Recognition of an SRPBCC domain protein by a nanobody

A surface that mixes nonpolar and charged groups poses a double problem: a binder must cover the hydrocarbon while leaving each charge in contact with water or a suitable partner. The site considered here, a helical face and neighbouring loops on an SRPBCC domain-containing protein from Bacillota, is such a surface. All structures and changes in binding described below come from computation, and none has been measured.

Target sequence: MKNMEFSIEIHASKDKVWATLWDDATFRDWASLIDEGTYMKGIMTEGNEIQFLSSLNGYGVTSLIAKLSPNEYVLFRHNADTKESGQQEREKEWTGGTESYSLSEKNGVTTLIVKIDVPQEQEETFRIRIPEALERIKTLAEK

Starting nanobody sequence: EVQLVESGGGLVQAGGSLRLSCVASGITLSDNLVAWYRQPPGNERDWVATIYKGKTYYADSVKGRFTVSRDNAKNTLYLQMNSLEPEDTATYYCWDFGHHIWGQGTLVTVSS

Here is the predicted structure of the unmutated complex.
Amino acid sequence: MKNMEFSIEIHASKDKVWATLWDDATFRDWASLIDEGTYMKGIMTEGNEIQFLSSLNGYGVTSLIAKLSPNEYVLFRHNADTKESGQQEREKEWTGGTESYSLSEKNGVTTLIVKIDVPQEQEETFRIRIPEALERIKTLAEK
Amino acid sequence: EVQLVESGGGLVQAGGSLRLSCVASGITLSDNLVAWYRQPPGNERDWVATIYKGKTYYADSVKGRFTVSRDNAKNTLYLQMNSLEPEDTATYYCWDFGHHIWGQGTLVTVSS
């Protein structure tokens, strides 16, 4: 696993950025820049498992919502790599890693910090794709 | 069915050049992140070069010697390899990130 950190400043309230991150339509928009066809299945409540799934190939990750402070912070712990839209386990790719989103707001500007463990073979792909997704989040949130 | 097929590998002397091709079927390369990787004998697969939305990216070990490009009309990704060194000996793979598919690979052997 490769530990990566990214940040971006967004000229919108943290509430607007949080909604942009996790509302279904906008999530599918920006998350597709990280991995095409990505959507969430499940209820975003601390202690629940949620699934990140690809509509293109049925591959996914089942993740524990280990910590949730609405509009401020969420920590995902990846527990299983899956296929067939979550119906079967597959070889570990993300399992054992974490992913977190932190928001802080000052003077109408929200700083988003993303900390993510990525598969090491795909390090350069995510180094390219994650900043692009963050710029898309910014565009969507600033509308 | 989505498929990537690499070609253009072979035996070349150090200092020589080769051009690899990756032909895609069932997908369009123009908007996808596509990359070249290589697996040296007995080693793990290493990233070589990426093309995405008209921008190119290279591993430090190949900068200035390798050029990735594509021809959208032919749905083909290329890797021009110049000033080849024995350390470039590997099986070269084409990778499509969006569809999570690899080609079968083409062997490049650089002799001293």

Residues are numbered sequentially along each chain, without an antibody numbering scheme. At the outset, the nanobody's CDR2 meets target Ile128 and Glu132, its CDR1 touches the same helix through Leu33, and its CDR3 reaches from that helix to the loop bearing target Asp35. Framework residues engage target Glu121 and Glu124. Each mutant is made from, and compared with, the best design so far, called the incumbent.

The first mutation, Y57R, replaces a CDR2 tyrosine that rests against target Ile128. The mutant is predicted to bind far worse, and no reliable complex emerges. An aromatic ring offers isoleucine a broad nonpolar face, which a flexible, charged arginine probably cannot reproduce.

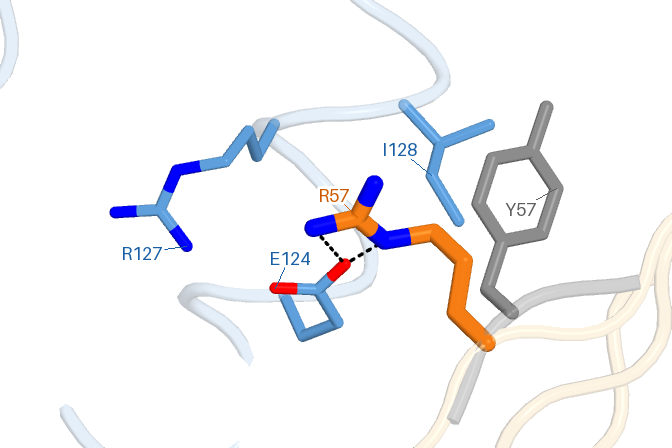
Y57R beside target Glu124, Arg127 and Ile128, with the old side chain gray, the new one orange and the target's residues blue. Throughout, dashed lines are the polar contacts of just the one model drawn; the text follows the consensus of the predictions, so the two can differ.

F97T alters a CDR3 phenylalanine that lies against target Asp35, Thr125, Phe126 and Arg129. This is predicted to weaken binding greatly, leaving the nanobody's placement uncertain. The ring spans helix and loop, and a small, partly polar threonine is probably too short to do so.

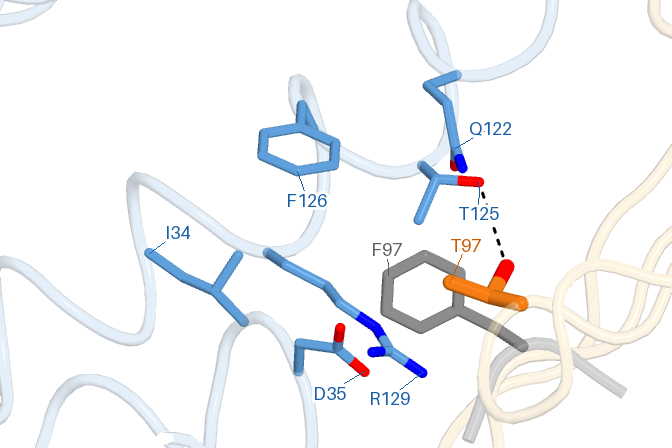
F97T among target Ile34, Asp35, Thr125, Phe126 and Arg129.

F97L changes the same residue, together with Y52E in CDR2, where the tyrosine covers target Ile128 and hydrogen-bonds to Glu132. Predicted binding is much weaker, with no dependable pose. Leucine lacks the flat ring, and glutamate would bring a negative charge near Glu132, but their effects cannot be separated.

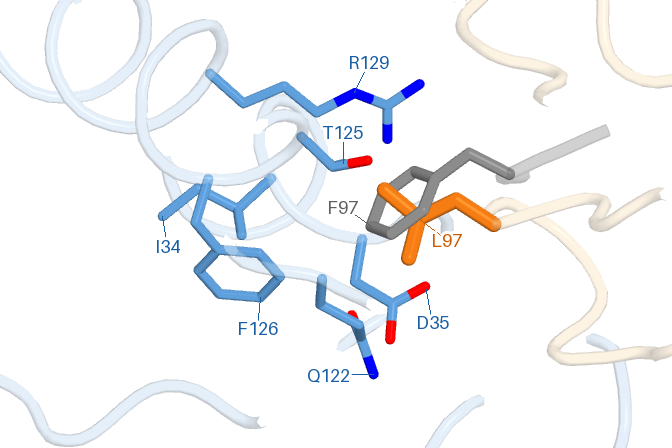
F97L among target Ile34, Asp35, Thr125, Phe126 and Arg129.

Y52T with F97Y revisits both positions, the tyrosine at target Ile128 and Glu132 and the phenylalanine between helix and loop. The pair is predicted to bind far worse and yields no trustworthy complex. Threonine keeps a hydroxyl but probably cannot reach Glu132, while tyrosine adds one in close quarters. Either could be responsible.

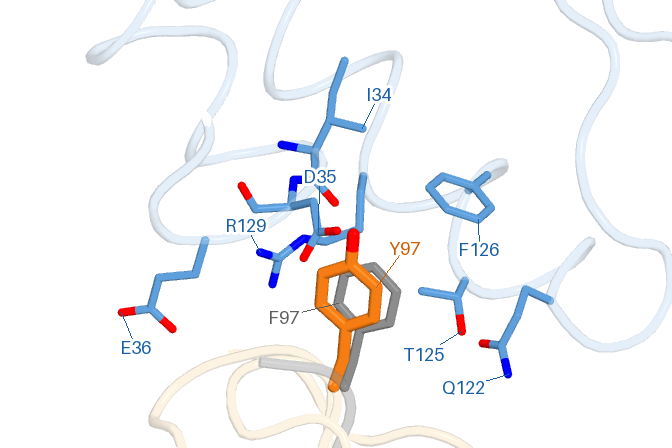
F97Y, laid onto the incumbent's pose, near target Asp35, Thr125, Phe126 and Arg129.

N32R lengthens a CDR1 asparagine that only grazes target Glu36. The mutation is predicted to strengthen binding, and the mutant becomes the incumbent. Arg32 forms a salt bridge with Glu36, and the nanobody's Tyr52 gains a hydrogen bond to target Arg129. A long cationic side chain seems to suit this acidic loop, which the short, neutral amide scarcely reaches.

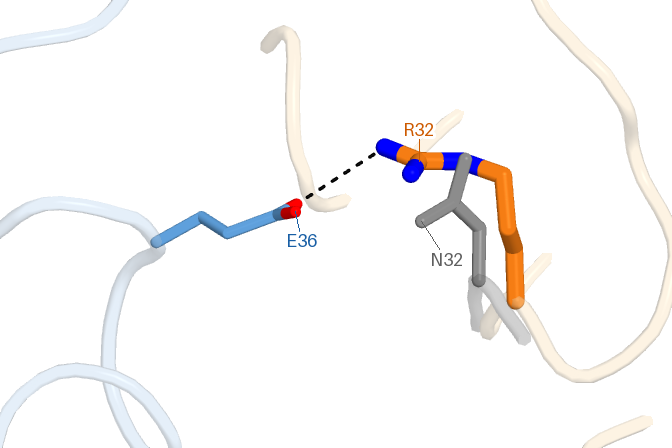
N32R beside target Glu36.

S30E places a charge on a CDR1 serine that has no persistent contact with the target. Predicted binding is essentially unchanged, so the serine stays. The glutamate also finds no partner and presumably remains in water.

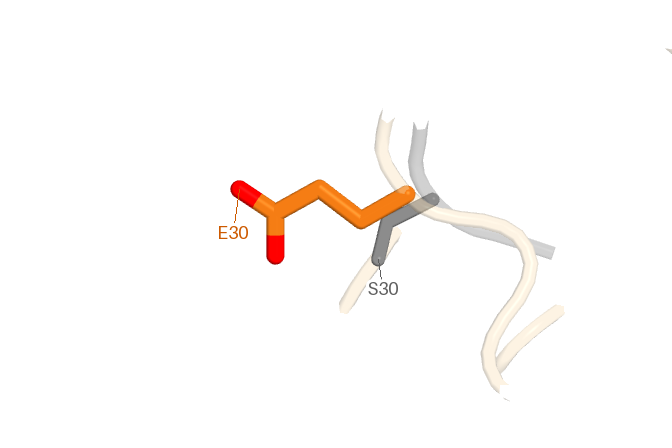
S30E, with no target residue close enough to be drawn.

T28I makes another CDR1 residue that stands clear of the target more hydrophobic. The mutant is predicted to bind about as well as the incumbent and is not kept. Isoleucine likewise makes no lasting contact, and nonpolar surface can be expected to add little unless it is buried.

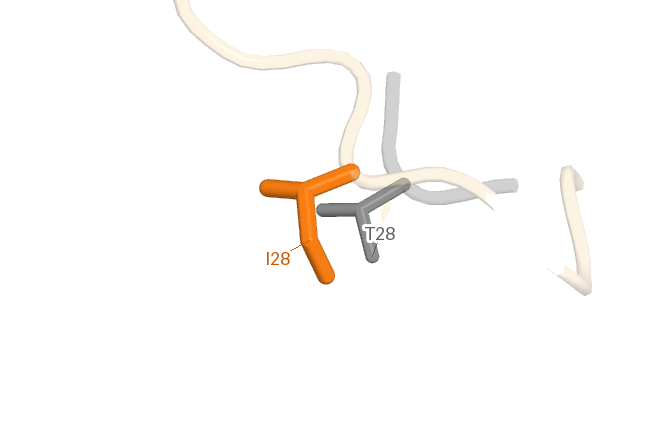
T28I, with no target residue near enough to appear.

K53N replaces the CDR2 lysine that forms a salt bridge with target Glu132. A large loss of binding is predicted, and the complex is no longer well defined. Asparagine is shorter and uncharged, so the result suggests that this ion pair helps to anchor CDR2.

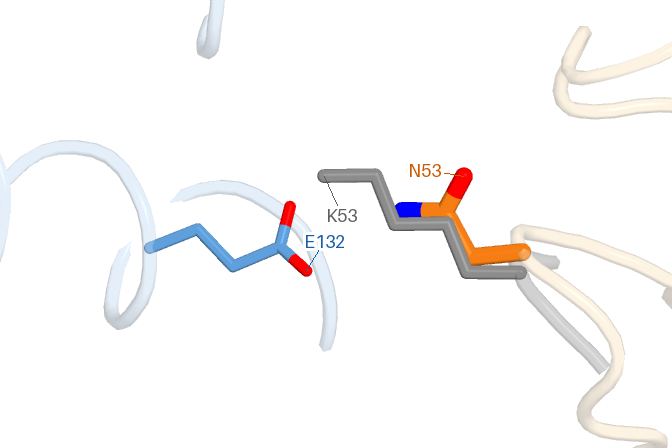
K53N beside target Glu132.

Y52N and Y57N exchange both of the CDR2 tyrosines that cover target Ile128, of which Tyr52 also hydrogen-bonds to Arg129 and Glu132. The double mutant is predicted to bind much worse, without a credible pose. Small amides probably leave the isoleucine poorly covered, although the share of each mutation is unknown.

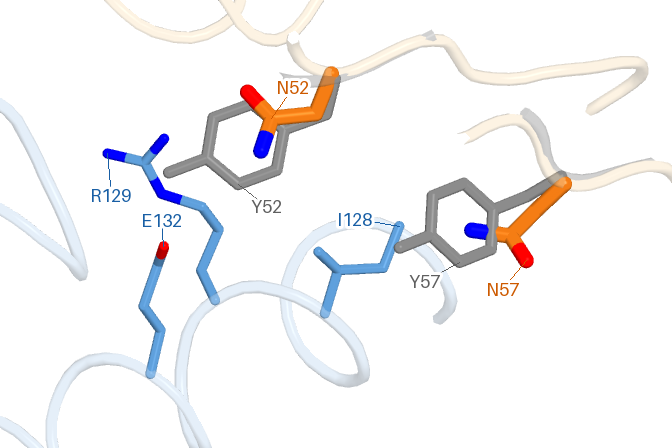
Y52N and Y57N, laid onto the incumbent's pose, near target Ile128, Arg129 and Glu132.

T28D puts an acid in place of the CDR1 threonine that lies away from the target. It is predicted to weaken binding and is set aside. The aspartate makes no regular contact either, so contacts do not explain the loss. An effect on loop shape is possible, since aspartate lacks the branching near the backbone that threonine and isoleucine share.

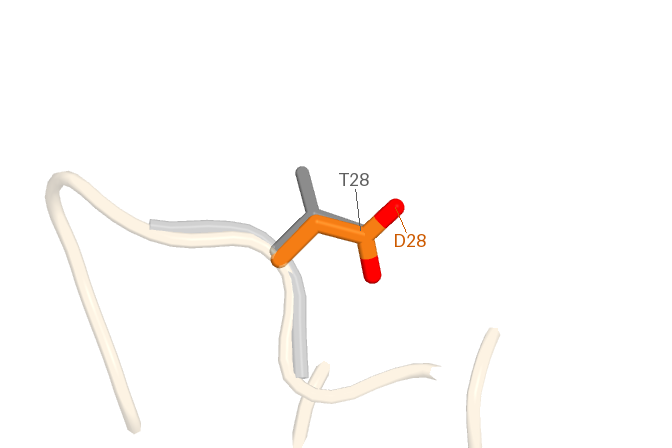
T28D, with no target residue within drawing range.

F97Y now appears alone, at a ring that in this incumbent contacts target Ile34, Thr125, Phe126 and Arg129. The single added hydroxyl is predicted to weaken binding severely, and no convincing complex is found. With the threonine result, this suggests a snug site that needs bulk but cannot house a polar tip. F97Y could by itself account for the earlier loss when it was paired with Y52T.

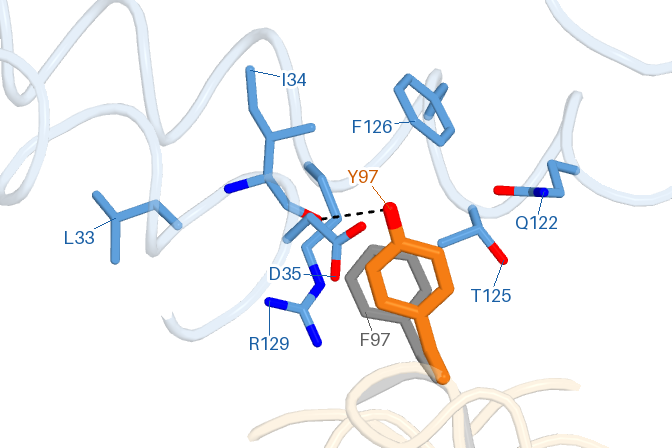
F97Y among target Leu33, Ile34, Thr125, Phe126 and Arg129.

Y52Q changes only the tyrosine that lies along target Ile128, Arg129 and Glu132 and hydrogen-bonds to the latter two. The mutant is predicted to bind far worse, its position unresolved. Glutamine can donate and accept hydrogen bonds, so that ability is apparently not enough. The ring probably both covers the helix and holds the hydroxyl in place.

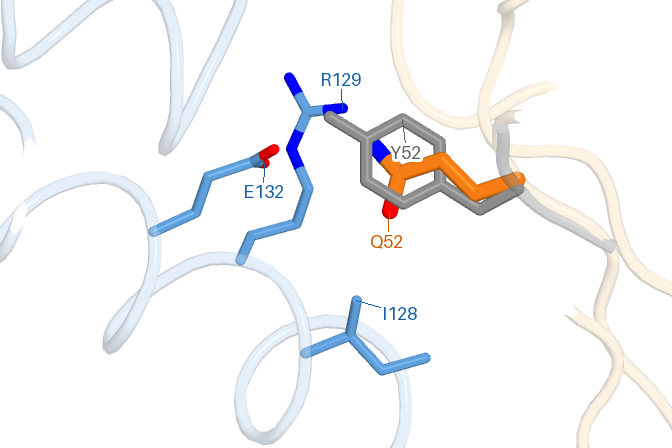
Y52Q, laid onto the incumbent's pose, near target Ile128, Arg129 and Glu132.

D31G and H99Y together alter a CDR1 aspartate with no regular target contact and a CDR3 histidine that just brushes target Asn57. The combination is predicted to strengthen binding greatly and becomes the incumbent, retaining Arg32. Tyr99 settles against target Leu56, while Gly31 makes no lasting contact. The larger ring may bury more nonpolar surface, and glycine may ease the shape of CDR1 or remove a charge unwelcome near an acidic site. Neither mutation is tested alone, so the gain belongs to the pair.

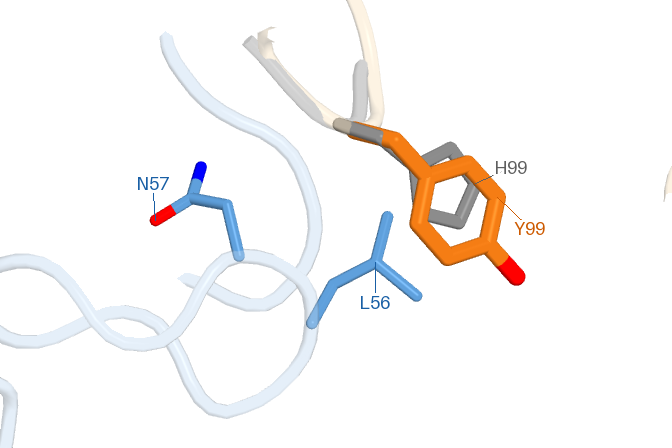
H99Y beside target Leu56 and Asn57.

R32N restores the original asparagine at a position where, in the new incumbent, arginine only skims target Glu36. The reversion is predicted to bind worse, so Arg32 stays. Asn32 has no consistent partner, and the nanobody's Tyr52 loses its hydrogen bond to target Arg129, although Phe97 regains contact with target Phe126. That hydrogen bond has now come and gone with Arg32, which suggests that the arginine helps partly by influencing how the nanobody sits.

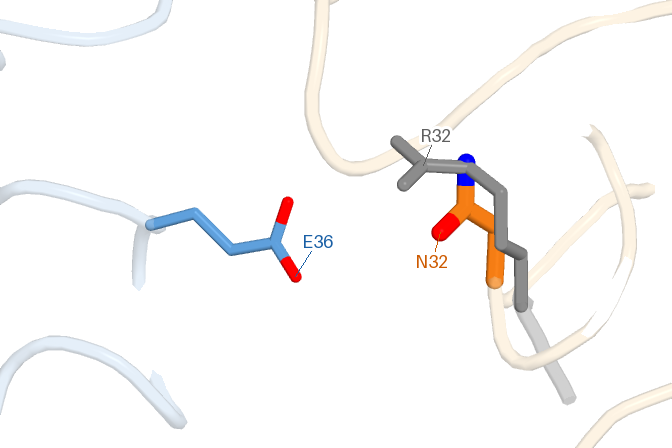
R32N beside target Glu36.

Y52F with F97Y in effect moves a hydroxyl, from the ring that hydrogen-bonds to target Arg129 and Glu132 to the ring lying against Ile34, Thr125 and Arg129. Binding is predicted to be far weaker, and no firm pose results. Because F97Y alone did as much in an earlier incumbent, this mutant cannot establish the value of the Tyr52 hydroxyl.

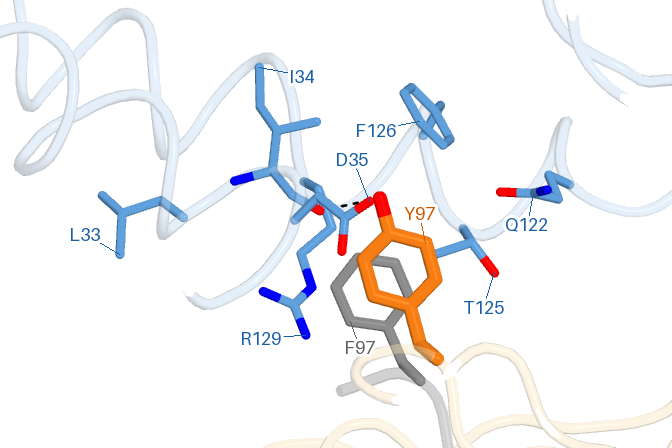
F97Y among target Leu33, Ile34, Thr125, Phe126 and Arg129.

Y52N is next combined with W95Y, changing the tyrosine on target Ile128, Arg129 and Glu132 and a CDR3 tryptophan that rests on Gln122 and Thr125. The mutant is predicted to bind much worse and cannot be placed reliably. Loss of the ring at position 52 might suffice, as it did with glutamine, so the effect of the smaller aromatic at 95 remains open.

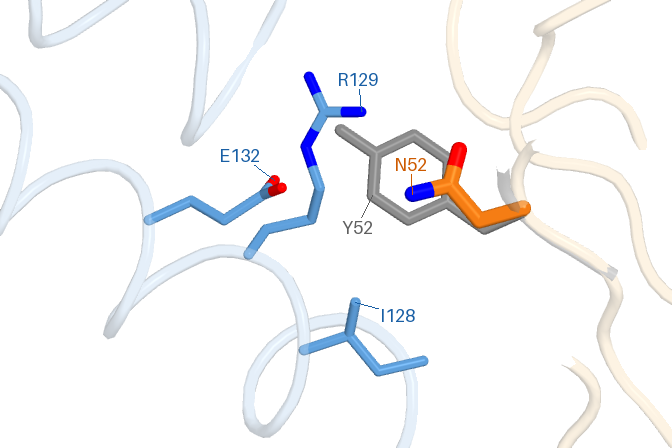
Y52N, laid onto the incumbent's pose, near target Ile128, Arg129 and Glu132.

Y99V shortens the CDR3 residue that lies against target Leu56. It is predicted to weaken binding sharply. Val99 contacts target Glu36 instead and hydrogen-bonds through its backbone to Asn57. Nearby, the nanobody's Phe97 touches target Phe126, Gly98 forms a backbone hydrogen bond with Glu36, and His100 bonds to the backbone of Ile34. However, His100 loses its hydrogen bonds to target Asp35 and Asn57, and Lys53 loses its salt bridge to Glu132. The long ring of tyrosine, reaching Leu56 as neither valine nor histidine does, may hold an arrangement that the new contacts cannot make up for.

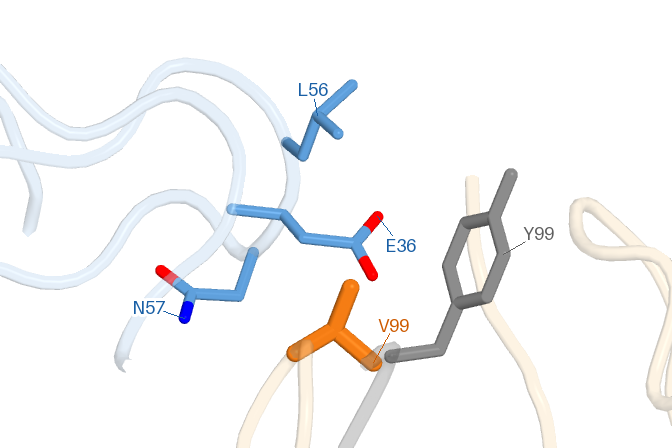
Y99V near target Glu36, Leu56 and Asn57.

R32Y and W95S replace the arginine at the fringe of target Glu36 and the tryptophan on Gln122 and Thr125. The pair is predicted to bind far worse, with no well-determined complex. One mutation removes a charge and the other a large ring, and either may contribute.

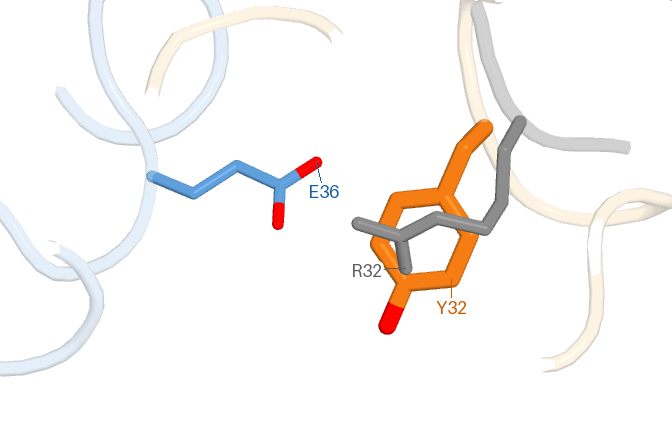
R32Y, laid onto the incumbent's pose, near target Glu36.

The best design overall carries D31G, N32R and H99Y. It is predicted to bind far better than the starting nanobody, and its interface is modelled with confidence.

Final nanobody sequence: EVQLVESGGGLVQAGGSLRLSCVASGITLSGRLVAWYRQPPGNERDWVATIYKGKTYYADSVKGRFTVSRDNAKNTLYLQMNSLEPEDTATYYCWDFGYHIWGQGTLVTVSS

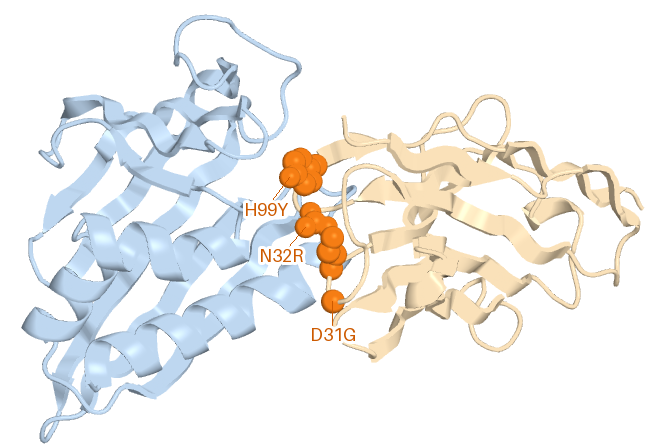
The whole final complex, with the target pale blue, the nanobody pale orange and the side chains that differ from the start as orange spheres.

For this target, the predictions favor aromatic cover of the helix, bordered by complementary charges. The nanobody does best with phenylalanine at 97 against target Ile34, Thr125 and Arg129, tyrosines at 52 and 57 over Ile128, and tyrosine at 99 against Leu56, the last gained alongside Gly31. Lys53 answers target Glu132, and Arg32 lies near Glu36. Trp95 contacts target Gln122 and Thr125 but is never varied alone. The nanobody's Leu33, His100 and framework residues Tyr37, Arg45 and Trp47 complete the modelled interface and are untested.

The predictions disfavor shrinking the rings at 52, 97 and 99, adding a hydroxyl at 97, placing arginine at 57, and exchanging either Arg32 or Lys53 for asparagine. Away from the target, the substitutions tried at 28 and 30 offer no predicted gain, and aspartate at 28 is best avoided.